# Nanobody variants against a Luteimonas monooxygenase

The target was antibiotic biosynthesis monooxygenase from Luteimonas.

Target sequence: MPTSHADARYGLTGTMRATPGNRDAVVALLLRDVAELKPAGCHLYVVGLDPEDADLIRVTEVWDSRQAHRDSLQLPSVRAAIAEAMPMLTGEFTRTEFSAVGGLGLPE

Starting nanobody, numbered sequentially rather than by an antibody scheme: EVQLQASGGGFVQPGGSLRLSCAASGSPISRYDVGWFRQAPGKEREFVSAITGSDPDKSYYADSVKGRFTISRDNSKNTVYLQMNSLRAEDTATYYCAPLPETFTGGKDDYWGQGTQVTVSS

Predicted structure:
């Protein structure tokens, strides 16, 4: 059966930089209440530590749609985590969007 | 959808004070967590302060401005304020206000607007 990319899910990957000494605290905030993301349309949420840059955090996500991701930012738990994290971030962010066409661990 | 407009910048001597305004239209400001950010020429944009839309609200500050800057919200005027005291040359920047979720996701240019210039110089 041919696969249509029109049915692909919304993917994003990016980085954020913690202020010195705060990476673990930011990671803890990013991982708080993550169970709420699944019913909001999240299929993958990975928080990683950059192996060479002690301040850099990597995040990769897959969502039902860009709108589902945008709506998730209004969840009270997500809003609280963002507000608490901001003073521990330098303001350096990167973001790359992609169409998630499939993968091991992603629903069909 | 909320639209935020920063204003109130100007020229001030070191040690002086300014109050910036972030006026909202299109939606009540209390529905949003609002942040102030700044960008000096040749530098990355950085977080300055934020206030949550909740009641009671909570306020957050970058270490570099704690004790000198105070963020507040006046729901009746649909505006968030940043009171900046004890200004220093390193506070010179264009200041922007934006909803926190939009700024947190990185890479977005849509809600930064023109900002308001603060110049601290003798």
């Amino acid at each position: 059966m041919p696969t249509s990319h029109a049915d692909a899910r919304y993917g994003l990957t990016g980085t954020m930089r913690a202020t010195p000494g705060n990476r673990d605290a930011v990671v803890a905030l990013l991982l708080r209440d993550v169970a709420e993301l699944k019913p909001a349309g999240c299929h993958l949420y990975v928080v990683g530590l950059d192996p060479e840059d002690a301040d850099l955090i990597r995040v990769t996500e897959v969502w039902d749609s860009r709108q589902a991701h945008r709506d998730s930012l209004q969840l009270p738990s997500v809003r609280a985590a963002i507000a608490e994290a901001m003073p521990m971030l330098t303001g350096e962010f990167t973001r790359t969007e992609f169409s998630a066409v499939g993968g091991l661990g992603l629903p069909e | 959808e909320v639209q935020l407009q920063a204003s109130g910048g100007g020229f001030v001597q070191p040690g002086g004070s300014l109050r910036l305004s972030c006026a909202a239209s299109g939606s009540p400001i209390s529905r949003y967590d609002v942040g102030w950010f700044r960008q000096a020429p040749g530098k990355e944009r950085e977080f300055v302060s934020a206030i949550t839309g909740s009641d009671p609200d909570k306020s957050y500050y970058a270490d570099s401005v704690k004790g000198r800057f105070t963020i507040s919200r006046d729901n009746s005027k649909n505006t968030v304020y940043l009171q900046m005291n004890s200004l220093r040359a390193e506070d010179t920047a264009t200041y922007y206000c934006a909803p926190l979720p939009e700024t947190f996701t990185g890479g977005k240019d849509d809600y930064w607007g023109q900002g308001t210039q603060v110049t601290v110089s003798s």

All structures and binding outcomes here were predicted by computer, not measured.

## CDR1 and CDR3 along the target's helices

The first variant carried D33Q, replacing a CDR1 aspartate that formed a salt bridge with target Arg79. As a result of D33Q, predicted affinity fell sharply. Gln33 still lay against Arg79 and hydrogen-bonded to its backbone, suggesting that neutral contacts could not replace the charge pair.

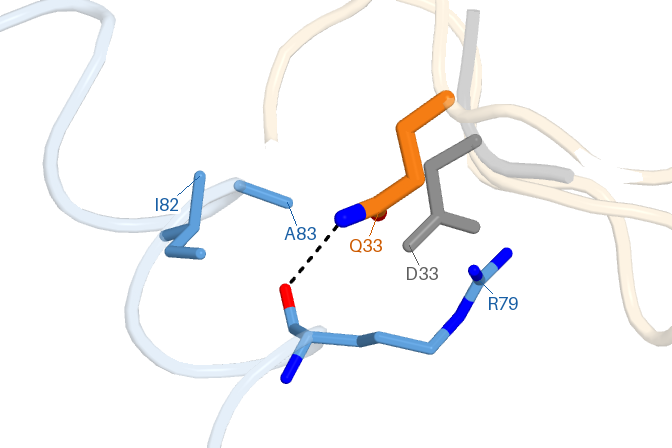
D33Q beside target Arg79, Ile82 and Ala83, with the old side chain gray, the new one orange and target residues blue. Dashes in these pictures mark polar contacts in a single prediction; some don't hold up in repeat predictions, and the text doesn't count them.

D33K/L100I/G106F changed Asp33 and two CDR3 residues: Leu100, which rested on target Ile82, Ala83 and Met86, and Gly106, which grazed target Phe93 and Arg95. If these substitutions were made, the model indicated, binding would be far worse. No reliable pose emerged. Lysine may have been repelled by target Arg79, but its effect was not isolated.

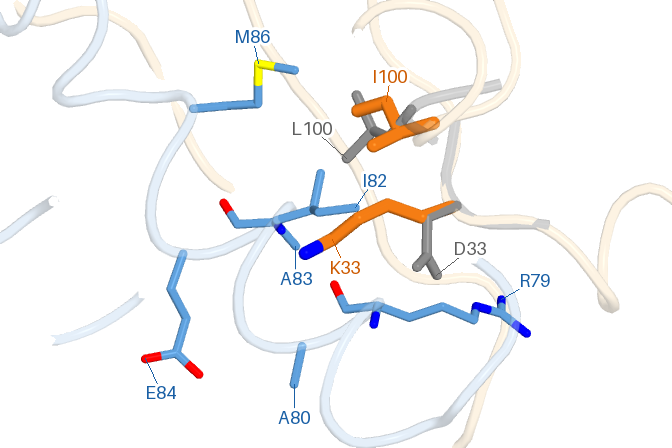
L100I and D33K, laid onto the earlier pose, near target Arg79, Ile82, Ala83 and Met86.

P101I/T103R replaced Pro101, which sat against target Leu73, and Thr103, which brushed target Met86 and Phe93. The computed verdict was greatly reduced binding. The nanobody shifted, with Arg103 reaching target Tyr45 and Glu61, while Ile101 hardly met target Leu73 and Leu100 left target Ala83. New salt bridges, from Arg103 to Glu61 and from binder Glu102 to target Arg95, apparently did not compensate.

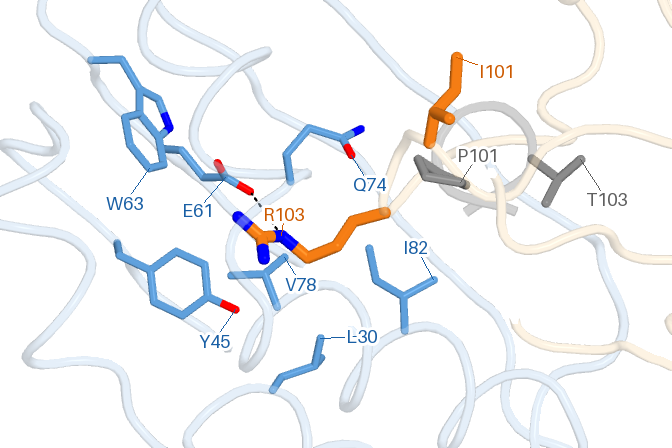
T103R and P101I, with the old binder laid onto the new pose, near target Tyr45, Glu61 and Gln74.

D33N/T103Y altered the partner of target Arg79 and the threonine beside target Met86 and Phe93. Engineered into the best design so far, still the starting sequence, the pair greatly loosened predicted binding. The model could not place the binder with confidence. Loss of the negative charge was a plausible cause, though the bulky tyrosine may have contributed.

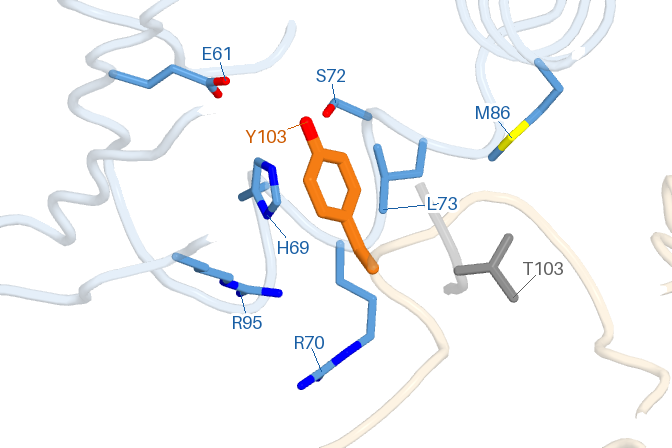
T103Y, laid onto the earlier pose, near target His69, Leu73, Met86 and Arg95.

## Around target Arg79 and Met86

L100M exchanged the leucine lying across target Ile82, Ala83 and Met86. The sequence containing it was predicted to bind much more loosely. Met100 kept only the Met86 contact, so this helical surface seemed to need a particular shape as well as a nonpolar side chain.

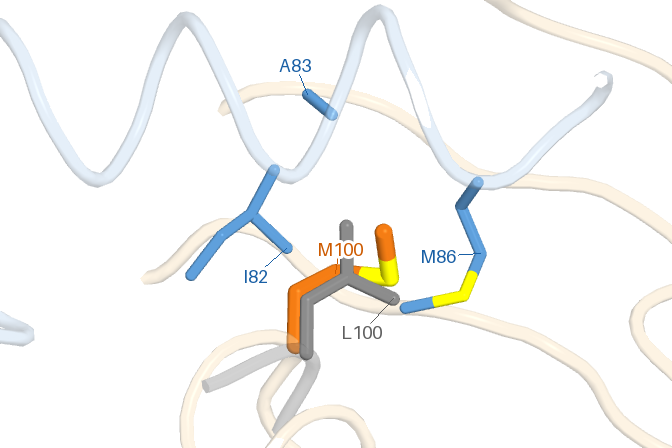
L100M with target Ile82, Ala83 and Met86.

G53L added a side chain in CDR2, where glycine had only skimmed target Arg79. Once it was introduced, the nanobody became a weaker binder in the model. Leu53 made no firmer contact, while binder Arg31 lost its backbone hydrogen bond to Arg79 and binder Tyr60 came off target Pro87. The added bulk may have disturbed how the nanobody sat.

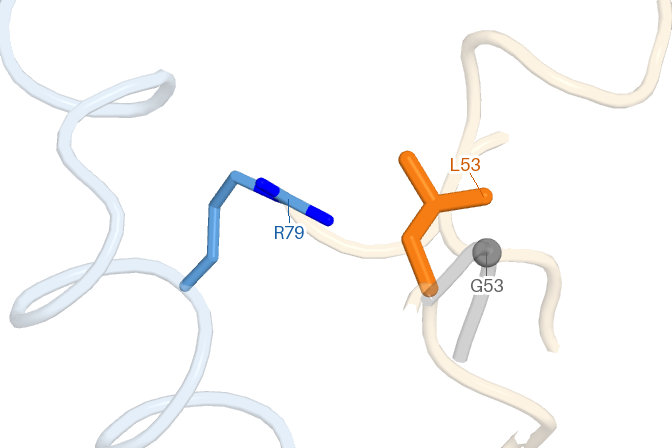
G53L beside target Arg79.

D33R/F104I/T105W reversed the charge facing target Arg79 and changed two CDR3 residues. Phe104 had nestled among target Met16, Leu30, Ile82, Met86, Leu89 and Phe93, and Thr105 had touched target Leu73 and hydrogen-bonded to target Arg95. As a result of these substitutions, computed affinity dropped steeply.

In a shifted pose, Arg33 hydrogen-bonded to the backbone of target Met86 and Leu89, Ile104 and Trp105 shared the hydrophobic pocket, and framework Phe37 and Phe47 left Met86. Charge repulsion and competition for the pocket could each have displaced the binder.

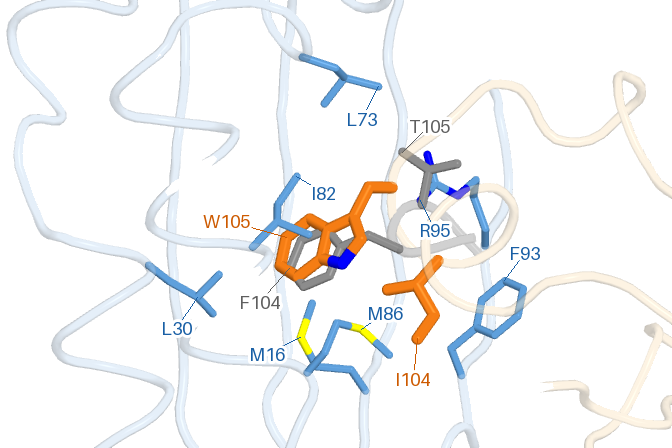
F104I and T105W among target Met16, Leu30, Ile82, Met86 and Phe93.

T103R alone replaced the threonine at the edge of target Met86 and Phe93. If this substitution was made, the nanobody was expected to bind far worse. Arg103 only grazed Phe93, and the contacts did not explain so large a loss. A long, charged side chain may have been costly beside this nonpolar patch.

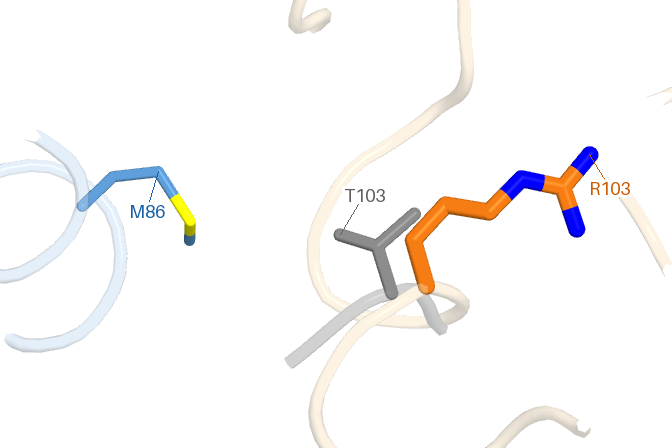
T103R beside target Met86.

## CDR3 and the hydrophobic pocket

P101Q replaced the proline resting on target Leu73. The predicted verdict was improved binding, and this variant became the best design so far. Gln101 kept Leu73 and also reached target Ile82, while binder Thr105 gained contact with target His69. Glutamine's reach, or release from proline's backbone constraint, may have let the loop settle more closely.

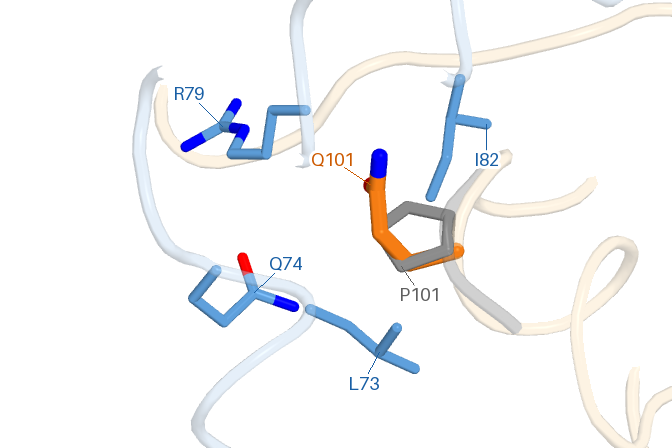
P101Q with target Leu73, Gln74, Arg79 and Ile82.

D33W/F104L/G106Q changed the aspartate paired with target Arg79, the phenylalanine in the pocket and the glycine skirting target Arg95. Built into the P101Q design, these substitutions severely loosened modelled binding. The pose was too uncertain to assign contacts. Removing the salt bridge while shrinking the pocket residue probably weakened both anchors.

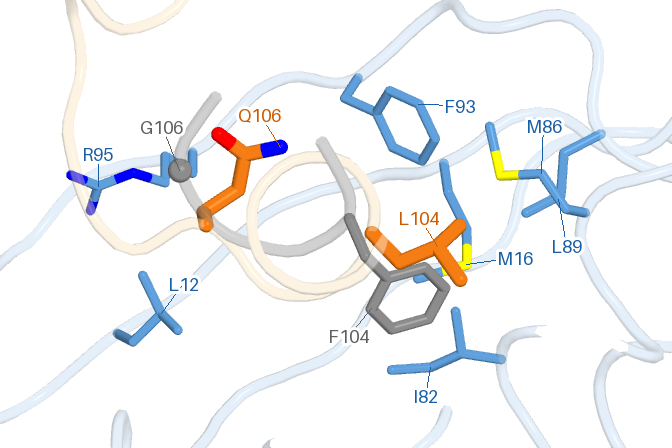
F104L and G106Q with target Met16, Ile82, Met86, Phe93 and Arg95.

T103V/F104W/G107E replaced Thr103, marginally touching target Met86 and Phe93, the pocket residue Phe104, and Gly107, which had no lasting contact. The sequence containing them bound more tightly in the prediction and was carried forward, with P101Q retained.

Val103 leaned on Met86, and Trp104 kept the pocket contacts while adding target Ala85. Glu107 formed salt bridges with target Arg70 and Arg95, although it lay near target Glu97. Binder Glu44 and Thr105 lost contact with target Glu92 and His69, respectively. Fuller hydrophobic packing and charge pairing were both plausible gains, but no single substitution could be credited.

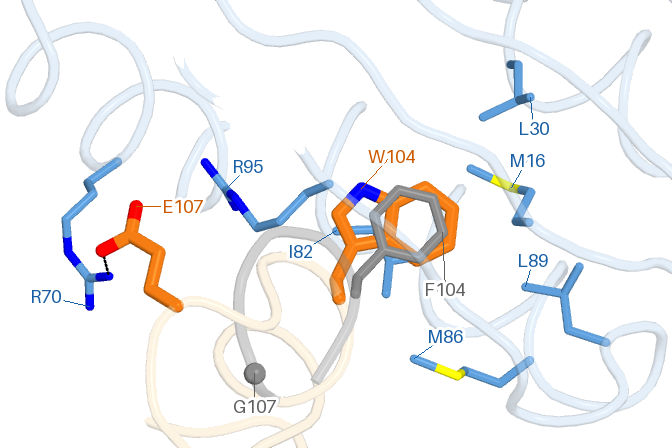
F104W and G107E with target Met16, Leu30, Arg70, Met86 and Arg95.

## The polar edge near target Arg70 and Arg95

Q101E/T105A changed Gln101, which lay on target Leu73 and Ile82, and Thr105, which had a backbone hydrogen bond to target Arg95. Once the pair was introduced, the nanobody was predicted to be neither appreciably tighter nor weaker, and the pair was not kept. Glu101 retained Leu73 and hydrogen-bonded to target Gln74. Ala105 made only faint contacts, Glu107 lost its bridge to Arg95, and binder Phe37 left target Met86. Gains and losses may have cancelled.

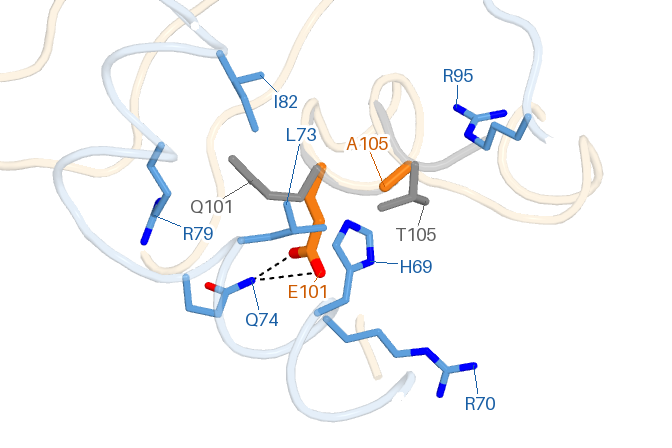
Q101E and T105A with target His69, Leu73, Gln74 and Arg95.

T105N/K108R replaced the same threonine, bonded to target Arg95, and a lysine with no persistent contact. As a result of these substitutions, predicted affinity increased, giving a new best design so far. Asn105 kept the backbone bond, added another hydrogen bond to Arg95 and touched target Leu73. Arg108 sat near the like-charged target Arg70, and Glu107 traded Arg95 for target Arg66. Asparagine's amide offered a plausible explanation, although neither substitution was tried alone.

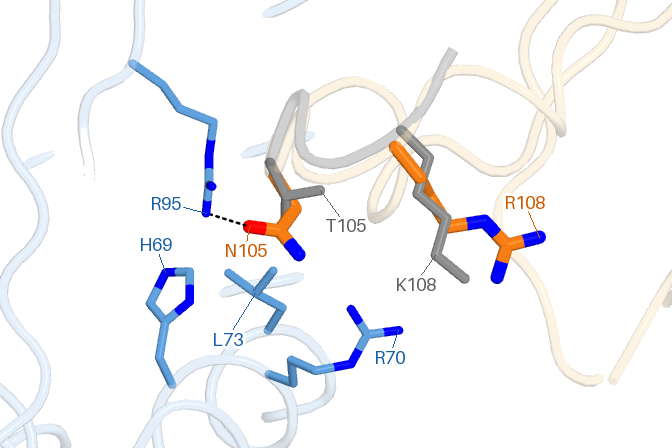
T105N and K108R with target His69, Arg70, Leu73 and Arg95.

## Loop positions flanking the pocket

R31K changed the CDR1 residue whose backbone hydrogen-bonded to target Arg79. If lysine took its place, the model indicated, binding would be about equally good, so Arg31 stayed. Lys31 made the same bond, which presumably depended little on the choice of basic side chain.

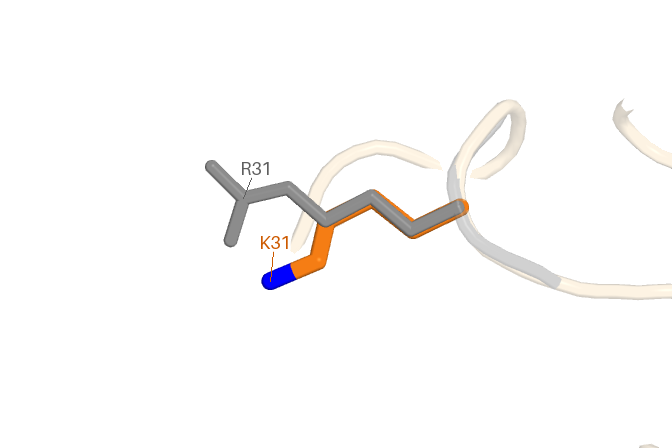
R31K, with no target residue close enough to be drawn.

L100I/G106F/E107L replaced Leu100, now on target Ala83 and Met86, Gly106, lightly touching target Arg95, and Glu107, bridged to target Arg66 and Arg70. The modelled verdict was reduced binding. Ile100 met target Ile82 and Ala83 but not Met86, Phe106 lay on target Phe93 and Arg95, and Leu107 on target Arg95 and Glu97. The added packing apparently failed to offset the lost salt bridges or the altered fit at position 100.

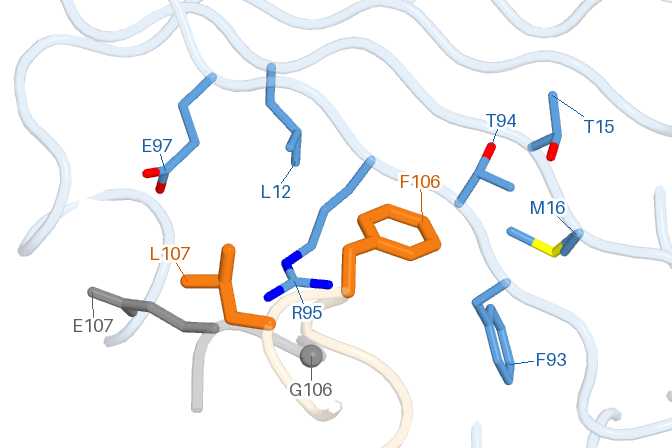
E107L and G106F with target Phe93, Arg95 and Glu97.

G53L/L100F enlarged both the glycine skimming target Arg79 and the leucine on target Ala83 and Met86. Engineered into the best design so far, the pair greatly loosened predicted binding. Leu53 and Gln101 now pressed against Arg79, and Phe100 covered target Ile82, Ala83 and Met86, but binder Glu102 lost its salt bridge to target Arg70. Crowding may have distorted the loops. G53L had been unfavorable alone, so phenylalanine's share remained unclear.

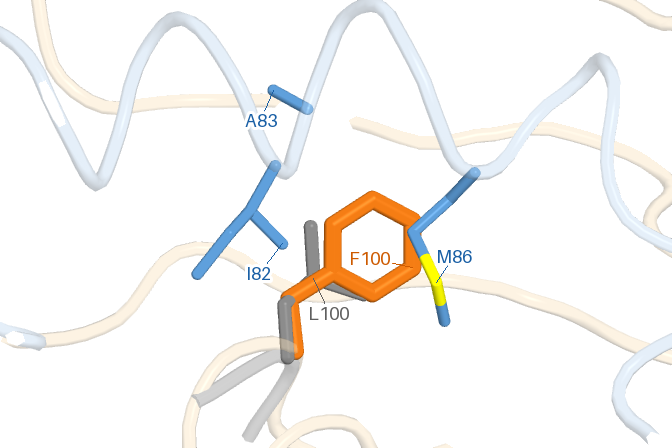
L100F with target Ile82, Ala83 and Met86.

## The whole interface

The best design overall carried P101Q/T103V/F104W/T105N/G107E/K108R, all in CDR3. It was predicted to bind far better than the start, with a confidently modelled interface.

Final sequence: EVQLQASGGGFVQPGGSLRLSCAASGSPISRYDVGWFRQAPGKEREFVSAITGSDPDKSYYADSVKGRFTISRDNSKNTVYLQMNSLRAEDTATYYCAPLQEVWNGERDDYWGQGTQVTVSS

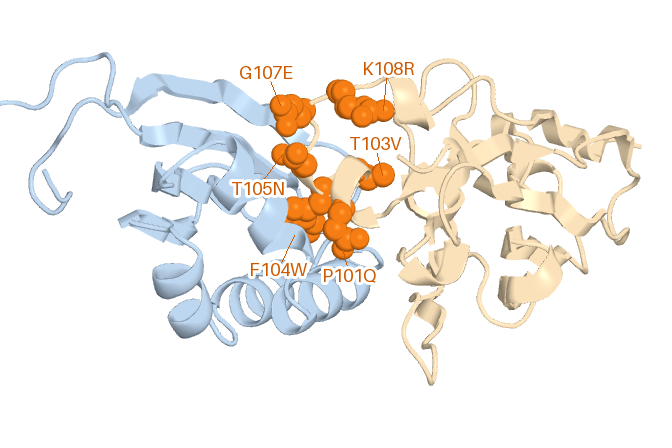
The final complex, with the target pale blue, the binder pale orange and side chains that differ from the start as orange spheres.

The predictions favored a hydrophobic center, with a large aromatic residue at binder position 104. In the best design, tryptophan filled the pocket lined by target Met16, Leu30, Ile82, Ala85, Met86 and Leu89. Binder Leu100, Val103 and framework Phe37, Phe47 and Tyr60 covered the adjoining target surface around Ala83, Met86 and Pro87.

Around that center, they favored acidic and polar partners for the target's arginines: binder Asp33 for Arg79, Glu102 for Arg70, Glu107 for Arg66 and Arg70, and Asn105 for Arg95. Glutamine at binder position 101, against target Leu73, was the only gain shown by a lone substitution.

They disfavored removing the negative charge at binder position 33, placing arginine at 103 or putting leucine at 53. Every variant that replaced Leu100 or put an aliphatic residue at 104 also had weaker predicted binding, although most of these carried other substitutions too.